# Substitutions in an antibody Fv against the Fe65 PID domain

The surface this antibody covered was built mostly from β-strands and loops, with a little helix alongside. It mixed several arginines with acidic and hydrophobic side chains, and it belonged to the PID domain of the Fe65 homolog from Caenorhabditis elegans.

Target sequence: VRFAVRSLGWTDISEDELTAEKSSRAVNRAIVDLTTRSDIDSIPKWGDGRELIMELDDNELALLDPDSMNVIHSERIQAIRVWGVGRDNGRDFAYVSRDRGTRRFMCHVFRCDTSAKTIANTLRDIC

Starting Fv: VH: EVQLVQSGAEVKKPGASVKVSCKASGYNFTRYNMHWVRQAPGQGLEWIGYINPYSGRITYARKFQGRVTMTADTSTSTVYMELSSLRSEDTAVYYCARNNRFSSFELAYWGQGTLVTVSS VL: DVQVTQSPSSLSASVGDRVTITCRSSQSLLDYDGVNYLSWYLHKPGKAPQLLIYEASNRASGVPDRFSGSGSGTDFTLTISSLQPEDFATYYCQQDYDVPVTFGQGTKVEIK

A model of the two together, with the target as the first chain:
């Protein structure tokens, strides 16, 4: 399944915020932080903020360059620790996974062409 | 068929640099990372780092930071590893290797190896 | 850095023997995703290494059924159920739980 998205960047999340009690707040804070920054052009983003294709299947989440279909970034579905939809904007989607290169948990935030709930429901159904 | 073909053996003096190439074919070059691993005589395998050929993102083992540079040329499907300030202990066979699956670090495909000899 | 240590350093065996090699990690390689980040390689002189097992127990493409991996957390085993002439080589375990990626010191399997 494919969705049109834009990366809004990513930010670190401390592992101790990823408990059942705290994780929804931590994910929503990351969404708010990345959607309200005044320095948006300076924030690192997948595809430099261009529109990307997010492809989900039973095993992987992939971000594709729509012009070349090259994979820019990918995650195993098993490695997604948590995900969520923005409480203030139903088009904002985020997921959290451990970055293999730095070992820190990173929250990746996206703005979607359609409702982010559709992406979240797809992930729920795969899992 | 995935193939990784490396440049030929090199003999260098201490203090020099060496640049080893790895030309890839048989797969989508930008969808996988390229790793470099070496084996000194009588030693085991030692990981040097990797490059993502699409983004240019690199990660080097700390031991090599400051001396190693990895680059990729997508037009020729070729990765390069340059090691500077060579010492005799850098004598080794250097391998390029492609990961098994997206973003994984299991190394499923390997080049034939390039012997780099550093001698006075 | 995460260290992995193999045992034994070498062994002698005959064709048809069952061979086991162990790999112990300085910390658990099992992450929250349920995966053990450990691989096994075969390496012959003059040839490139060959991936045998990834994620502790998955055989790589084209690897014969006689090779199997087991274990979880800190202790892992490679088993060759019936050694063949082409299996005399040095075997390495590799962790990729953390960067830098590290290899065991190797286990040389020699013909008796």
């Amino acid at each position: 399944v494919r969705f049109a998205v834009r990366s809004l960047g990513w930010t670190d999340i401390s592992e101790d915020e990823l408990t059942a009690e705290k994780s929804s707040r931590a994910v929503n804070r990351a969404i708010v932080d990345l959607t309200t920054r005044s320095d948006i052009d300076s924030i690192p983003k997948w595809g430099d903020g261009r529109e990307l294709i997010m492809e989900l299947d039973d095993n992987e989440l992939a971000l594709l360059d729509p012009d070349s279909m090259n994979v820019i970034h990918s995650e195993r579905i098993q490695a997604i620790r948590v995900w969520g939809v923005g409480r203030d904007n139903g088009r904002d989607f985020a997921y959290v996974s451990r970055d293999r290169g730095t070992r820190r948990f990173m929250c990746h935030v996206f703005r979607c062409d359609t409702s982010a709930k559709t992406i979240a429901n797809t992930l729920r159904d795969i899992c | 068929e995935v193939q990784l073909v490396q440049s030929g053996a090199e003999v260098k003096k201490p203090g020099a640099s060496v640049k080893v190439s790895c030309k890839a074919s048989g797969y989508n070059f930008t969808r996988y990372n390229m790793h470099w691993v070496r084996q000194a005589p009588g030693q085991g395998l030692e990981w040097i780092g990797y490059i993502n050929p699409y983004s240019g993102r690199i990660t080097y083992a700390r031991k090599f930071q400051g001396r190693v540079t990895m680059t990729a040329d997508t037009s020729t499907s070729t990765v390069y590893m340059e090691l500077s300030s060579l010492r005799s202990e850098d004598t080794a066979v250097y391998y390029c290797a492609r990961n098994n699956r997206f973003s994984s670090f299991e190394l499923a495909y390997w080049g034939q190896g390039t012997l780099v000899t550093v001698s006075s | 850095d995460v260290q992995v240590t193999q045992s034994p350093s070498s062994l002698s065996a005959s064709v048809g023997d069952r061979v086991t090699i162990t790999c112990r990690s300085s910390q658990s390689l099992l992450d929250y995703d349920g995966v053990n980040y450990l691989s096994w390689y075969l390496h012959k002189p003059g040839k490139a290494p060959q991936l045998l097992i990834y994620e502790a127990s998955n055989r790589a493409s084209g690897v014969p059924d006689r090779f199997s991996g087991s274990g979880s957390g800190t202790d892992f085993t490679l088993t060759i159920s019936s050694l063949q002439p082409e299996d005399f080589a040095t075997y390495y375990c590799q962790q990729d739980y953390d960067v830098p990626v590290t290899f065991g010191q190797g286990t040389k399997v020699e013909i008796k």

None of these binders was made or tested; all structures and binding effects were computed. Each step was compared with the parent sequence, the best design up to that point. Binder residues carry VH or VL, and all others are the target's. Numbering runs sequentially along each chain.

## Step 1: VH S103N

The binder with VH S103N was a stronger predicted hit than the starting sequence and became the parent. In CDR-H3, serine had hydrogen-bonded to target S74, whereas asparagine only grazed S74, E75 and R100. These contacts did not explain the gain.

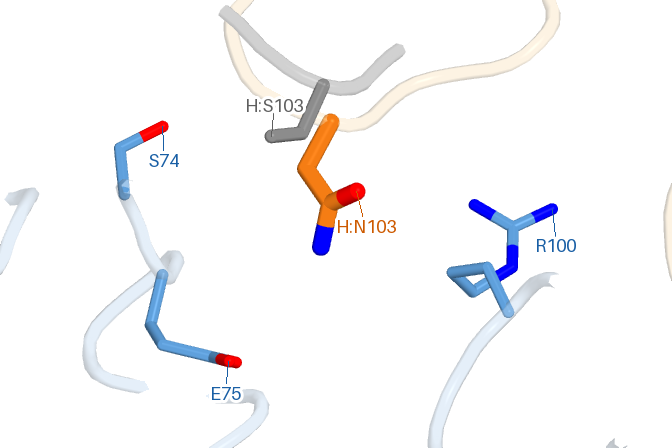
VH S103N, with the old side chain in gray, the new one in orange, and target S74, E75 and R100 in blue. Throughout, dashed lines are the polar contacts of just the one model drawn; the text counts only contacts that most of the models share.

## Step 2: VH R31S

The VH R31S variant outperformed the parent sequence in predicted binding and was carried forward. The CDR-H1 arginine had formed a salt bridge with target E60 and rested against V71. Serine instead hydrogen-bonded to the V71 backbone, while VH N28 settled against N70 and VL E55 paired with R76. A small side chain may have let the loop sit closer.

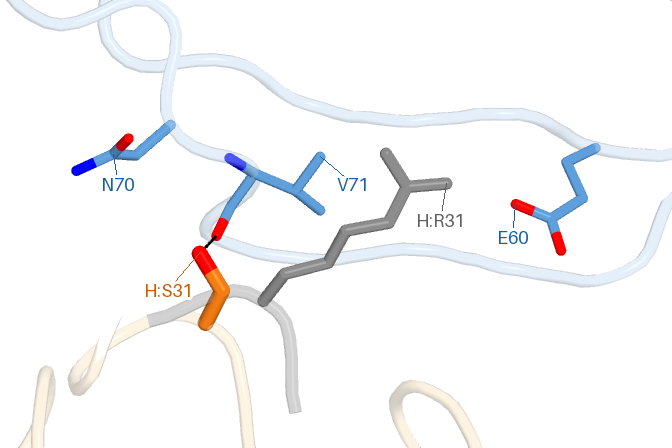
VH R31S beside target E60, N70 and V71.

## Step 3: VL D96N

Set against the parent sequence, VL D96N was indistinguishable in computed binding and was not kept. The CDR-L3 aspartate had held target R100 through a salt bridge and a backbone hydrogen bond; neutral asparagine made no lasting contact. VL D33 picked up a salt bridge to R100, which may have compensated.

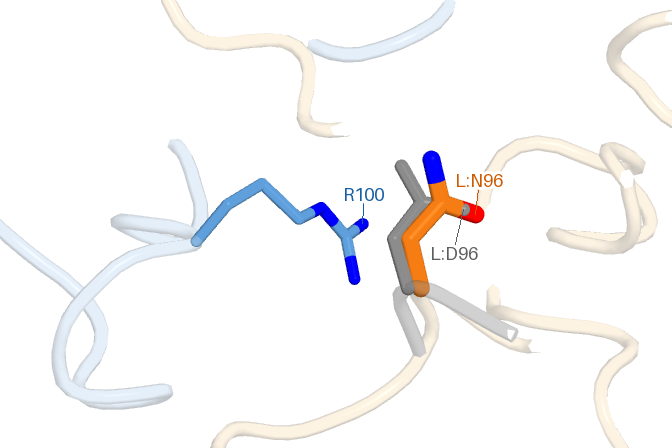
VL D96N beside target R100.

## Step 4: VH N103S

The binder with VH N103S was predicted to be a comparable hit to the parent sequence, so asparagine stayed. The restored serine replaced glancing contacts with hydrogen bonds to the target S74 backbone and, through its own backbone, to R100. Asparagine's earlier advantage was not evident with VH S31 present.

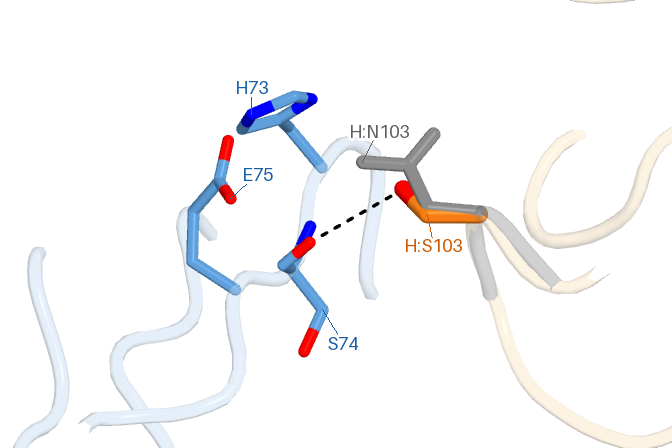
VH N103S beside target H73, S74 and E75.

## Step 5: VH F105Q

The VH F105Q variant underperformed the parent sequence in modelled binding and was dropped. The CDR-H3 phenylalanine had lain against target R100, while glutamine hydrogen-bonded to that residue's backbone. An aromatic face can offer arginine both packing and cation–π attraction, which the amide probably could not replace. The bond from VH S31 to target V71 also disappeared.

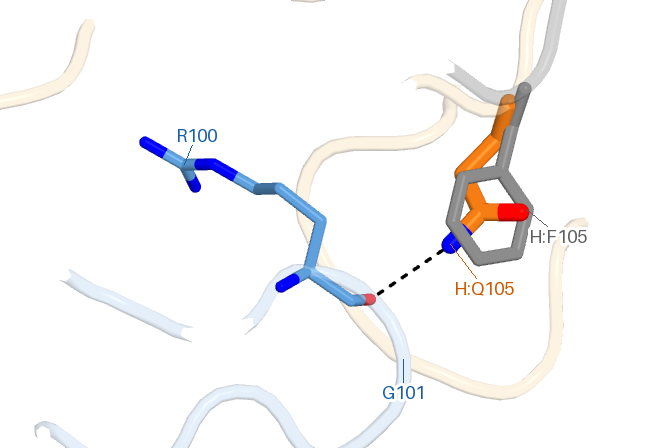
VH F105Q beside target R100 and G101.

## Step 6: VH F102P

Compared with the parent sequence, VH F102P showed no clear difference in predicted binding and was not adopted. The CDR-H3 ring had covered target I72, H73 and S74. Proline touched V71 and made a backbone hydrogen bond to S74, suggesting that this stretch could be engaged without a large aromatic.

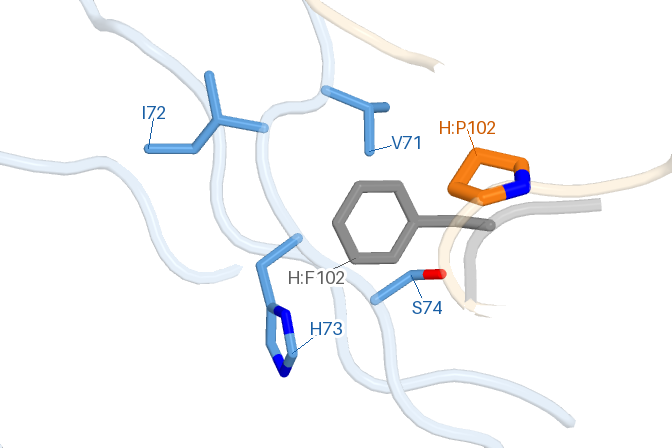
VH F102P beside target V71, I72, H73 and S74.

## Step 7: VL D33T

The binder with VL D33T was a far weaker predicted hit than the parent sequence and was discarded. The CDR-L1 aspartate had leaned on target Q78, and threonine reached both Q78 and A79. Elsewhere, however, VL D31 lost its salt bridges to R98 and R103, and VH R57 lost its bridge to D99. Swapping a negative charge for a β-branched side chain may have shifted the loop on this arginine-rich surface.

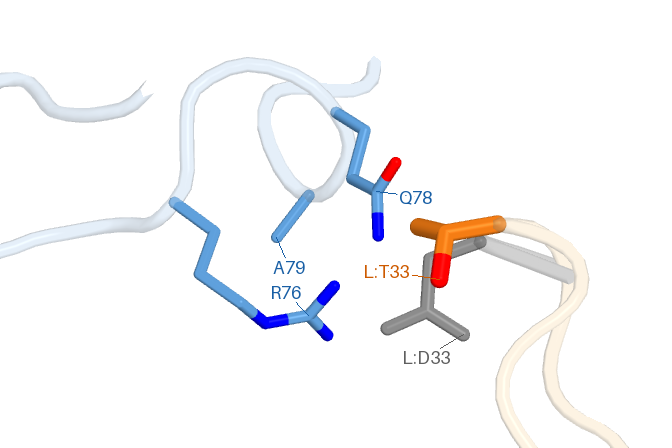
VL D33T beside target R76, Q78 and A79.

## Step 8: VH R101W

Predicted binding of VH R101W fell below that of the parent sequence, which stayed in place. The CDR-H3 arginine had sat near target R76, an apparently unfavorable pairing of positive charges. Tryptophan removed that pairing and lay against R76, so the local contacts did not account for the decline.

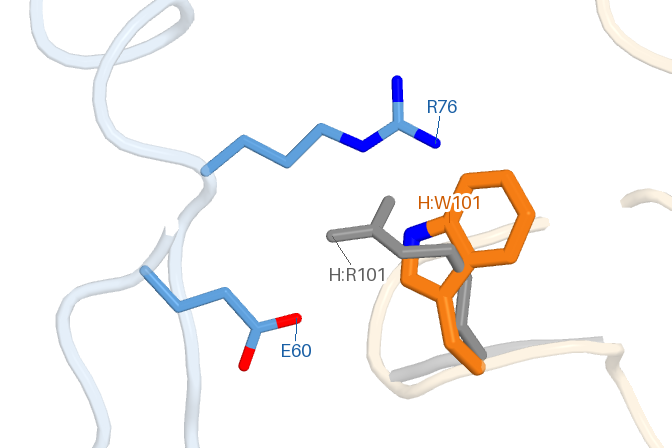
VH R101W beside target E60 and R76.

## Step 9: VH R101D

Set against the parent sequence, VH R101D was far inferior in computed binding and was rejected. Where arginine had neighbored target R76, aspartate met a different like charge, E60. VH S31 and VH R57 also lost their links to V71 and D99. The influence of E60 could explain the order here: positive first, neutral next, negative last.

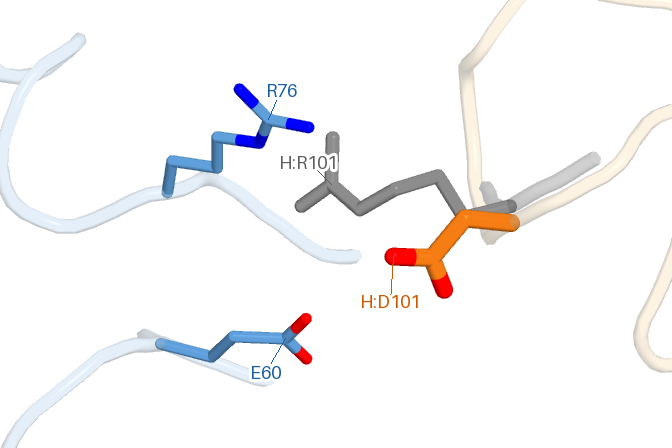
VH R101D beside target E60 and R76.

## Step 10: VH Y54F

The binder with VH Y54F was a comparable predicted hit to the parent sequence, and tyrosine remained. Both rings at this CDR-H2 position nestled against target W46 and I72, suggesting that hydrophobic contact mattered more than the hydroxyl.

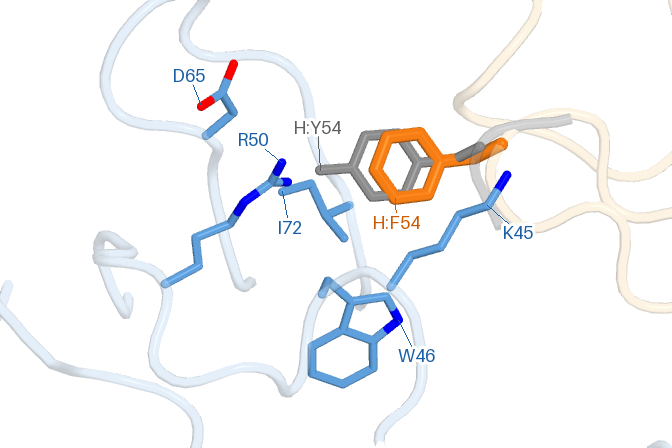
VH Y54F beside target K45, W46, R50, D65 and I72.

## Step 11: VH T59S

Modelled binding of VH T59S paralleled that of the parent sequence, and the substitution was left out. Threonine and serine in CDR-H2 each only brushed target G101, so the missing methyl group probably contributed little.

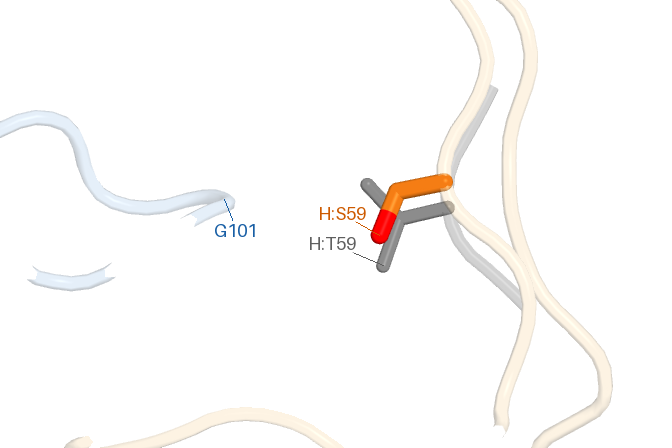
VH T59S beside target G101.

## Step 12: VH N28H

Next to the parent sequence, VH N28H was indistinguishable in predicted binding and was not retained. Histidine preserved both the hydrogen bond and the close contact that the CDR-H1 asparagine had made with target N70. Either polar side chain seemed able to fill the role.

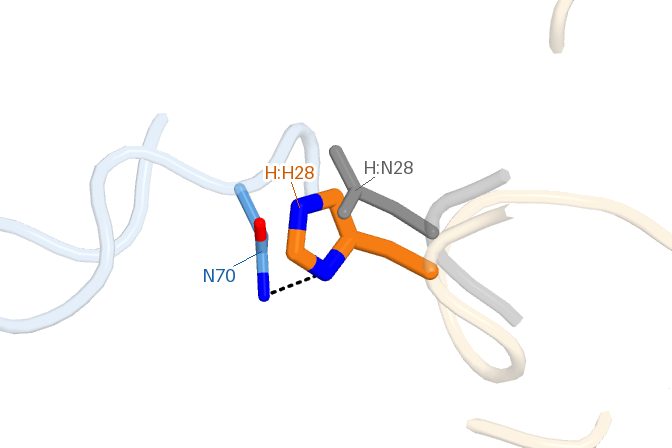
VH N28H beside target N70.

## Step 13: VL D98E

The binder with VL D98E was computed to be a similar hit to the parent sequence, which was unchanged. Both acids in CDR-L3 rested against target R103. Glutamate kept the charge, and its extra reach brought no evident benefit.

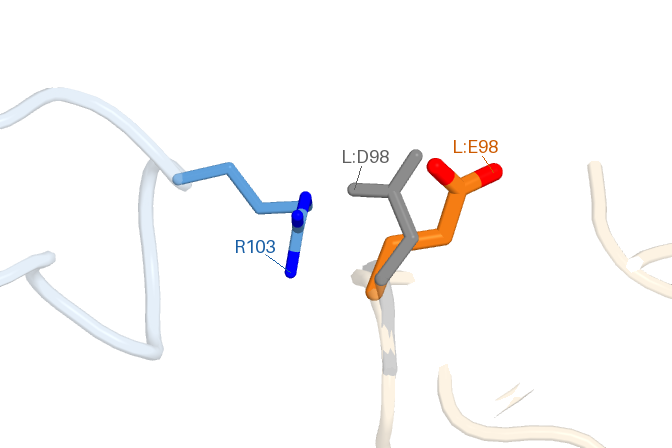
VL D98E beside target R103.

## Step 14: VH P53F

The VH P53F variant outperformed the parent sequence in predicted binding and replaced it. Neither proline nor phenylalanine at this CDR-H2 position touched the target consistently. Nearby, though, VH Y54 gained contact with target W10 and H73, and VH R57 with T102, while VH F102 let go of I72 and H73. The benefit was plausibly indirect, with the loss of a rigid proline or the added bulk repositioning the loop.

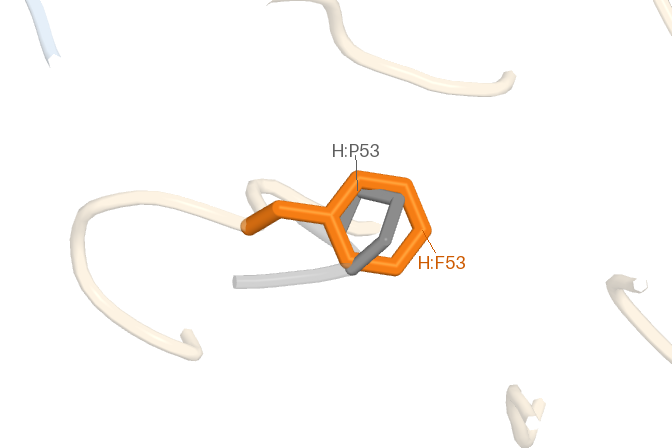
VH P53F, with the old binder laid onto the new pose and no target residue close enough to draw.

## Step 15: VL Y32M

Set against the new parent sequence, VL Y32M was inferior in modelled binding and was dropped. The CDR-L1 tyrosine had hydrogen-bonded to the backbones of target A79 and R98 while fitting among those residues, R81 and target F105. Methionine retained only R81. Lacking both ring and hydroxyl, it apparently could neither fill the site nor satisfy its polar groups.

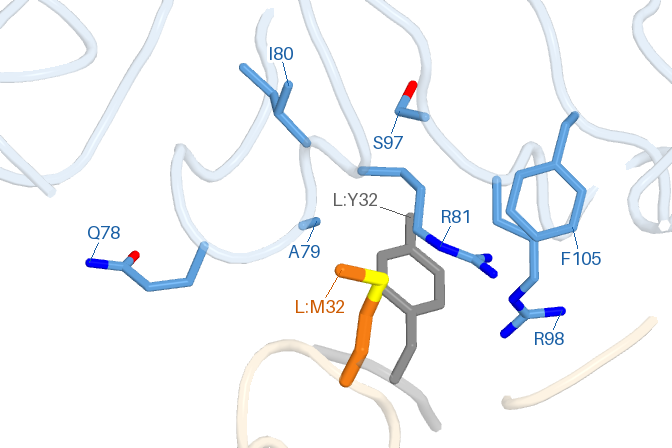
VL Y32M beside target residues including A79, R81, R98 and F105.

## Step 16: VL D98W

The binder with VL D98W was a comparable predicted hit to the parent sequence and was not taken up. Tryptophan only skimmed target R103, where aspartate had made closer contact, and VL D33 gained a salt bridge to R76. Together with the glutamate variant, this suggested a position tolerant of changes in size and charge.

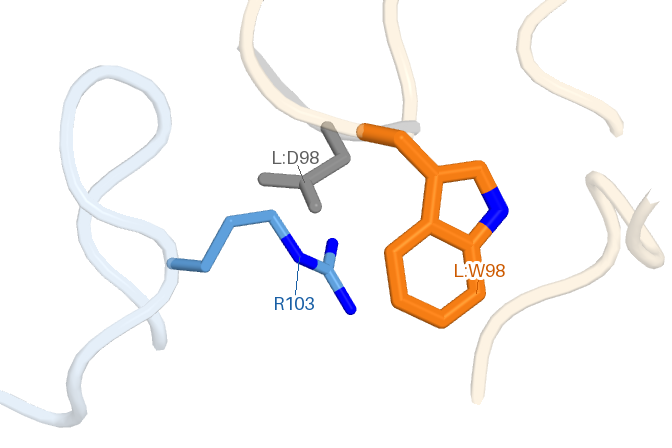
VL D98W beside target R103.

## Step 17: VH S31Y

The VH S31Y variant underperformed the parent sequence in computed binding, so serine stayed. Tyrosine exchanged the bond to the target V71 backbone for contact with W46, N70 and I72 and hydrogen bonds to D65 and S68. Meanwhile VH N28, VH R57 and VH F102 lost contact with N70, T102 and S74, respectively. As with arginine here, a large side chain may have made its own contacts at the expense of the surrounding fit.

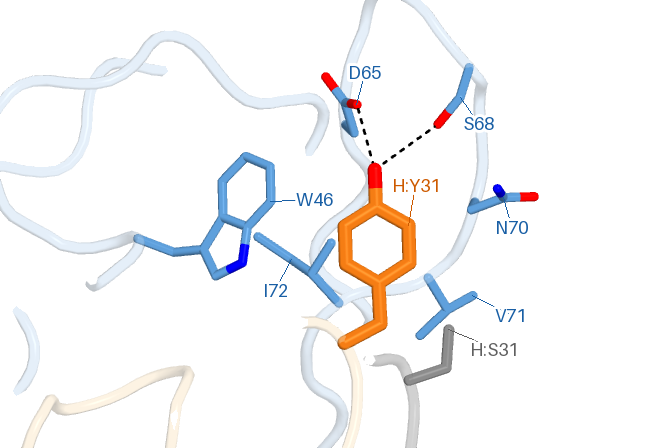
VH S31Y beside target W46, D65, S68, N70, V71 and I72.

## VH R31S/P53F/S103N

The best design overall carried VH R31S/P53F/S103N with an unchanged VL. Its predicted binding was far better than that of the starting Fv, and its interface was modelled with confidence.

Final Fv: VH: EVQLVQSGAEVKKPGASVKVSCKASGYNFTSYNMHWVRQAPGQGLEWIGYINFYSGRITYARKFQGRVTMTADTSTSTVYMELSSLRSEDTAVYYCARNNRFNSFELAYWGQGTLVTVSS VL: DVQVTQSPSSLSASVGDRVTITCRSSQSLLDYDGVNYLSWYLHKPGKAPQLLIYEASNRASGVPDRFSGSGSGTDFTLTISSLQPEDFATYYCQQDYDVPVTFGQGTKVEIK

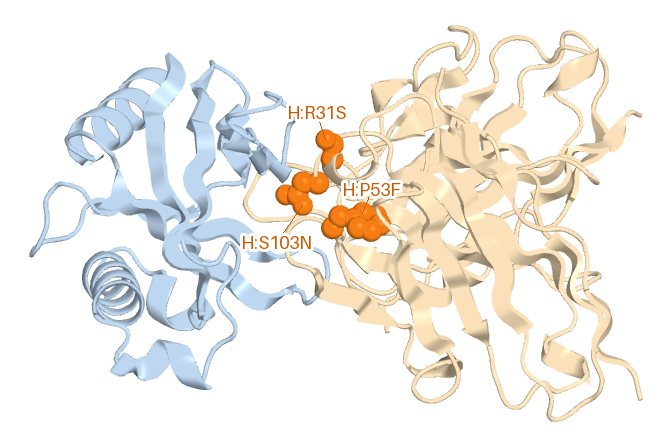
The whole final complex, with the target in pale blue, the binder in pale orange and the VH R31S/P53F/S103N side chains as orange spheres.

## What this target wants from a binder

Around the target's arginines, the predictions favored aromatic and acidic partners. These were tyrosine at VL 32, bonded to the A79 and R98 backbones, aspartate at VL 33 beside Q78, and phenylalanine at VH 105 against R100. Salt bridges from VL D31, VL E55 and VH R57 also spanned the final interface, although those positions were never varied.

Elsewhere, they favored a small serine at VH 31 to reach the target V71 backbone, arginine at VH 101, and phenylalanine over proline at VH 53, probably for loop shape. The preference for asparagine at VH 103 was less certain. VH 28, 54, 59 and 102 and VL 96 and 98 tolerated the substitutions tried.

The predictions argued against bulk at VH 31, tryptophan or especially aspartate at VH 101, threonine at VL 33, and giving up the ring at VL 32 or VH 105. New contacts at a substituted residue were a poor guide unless the rest of the interface held its place.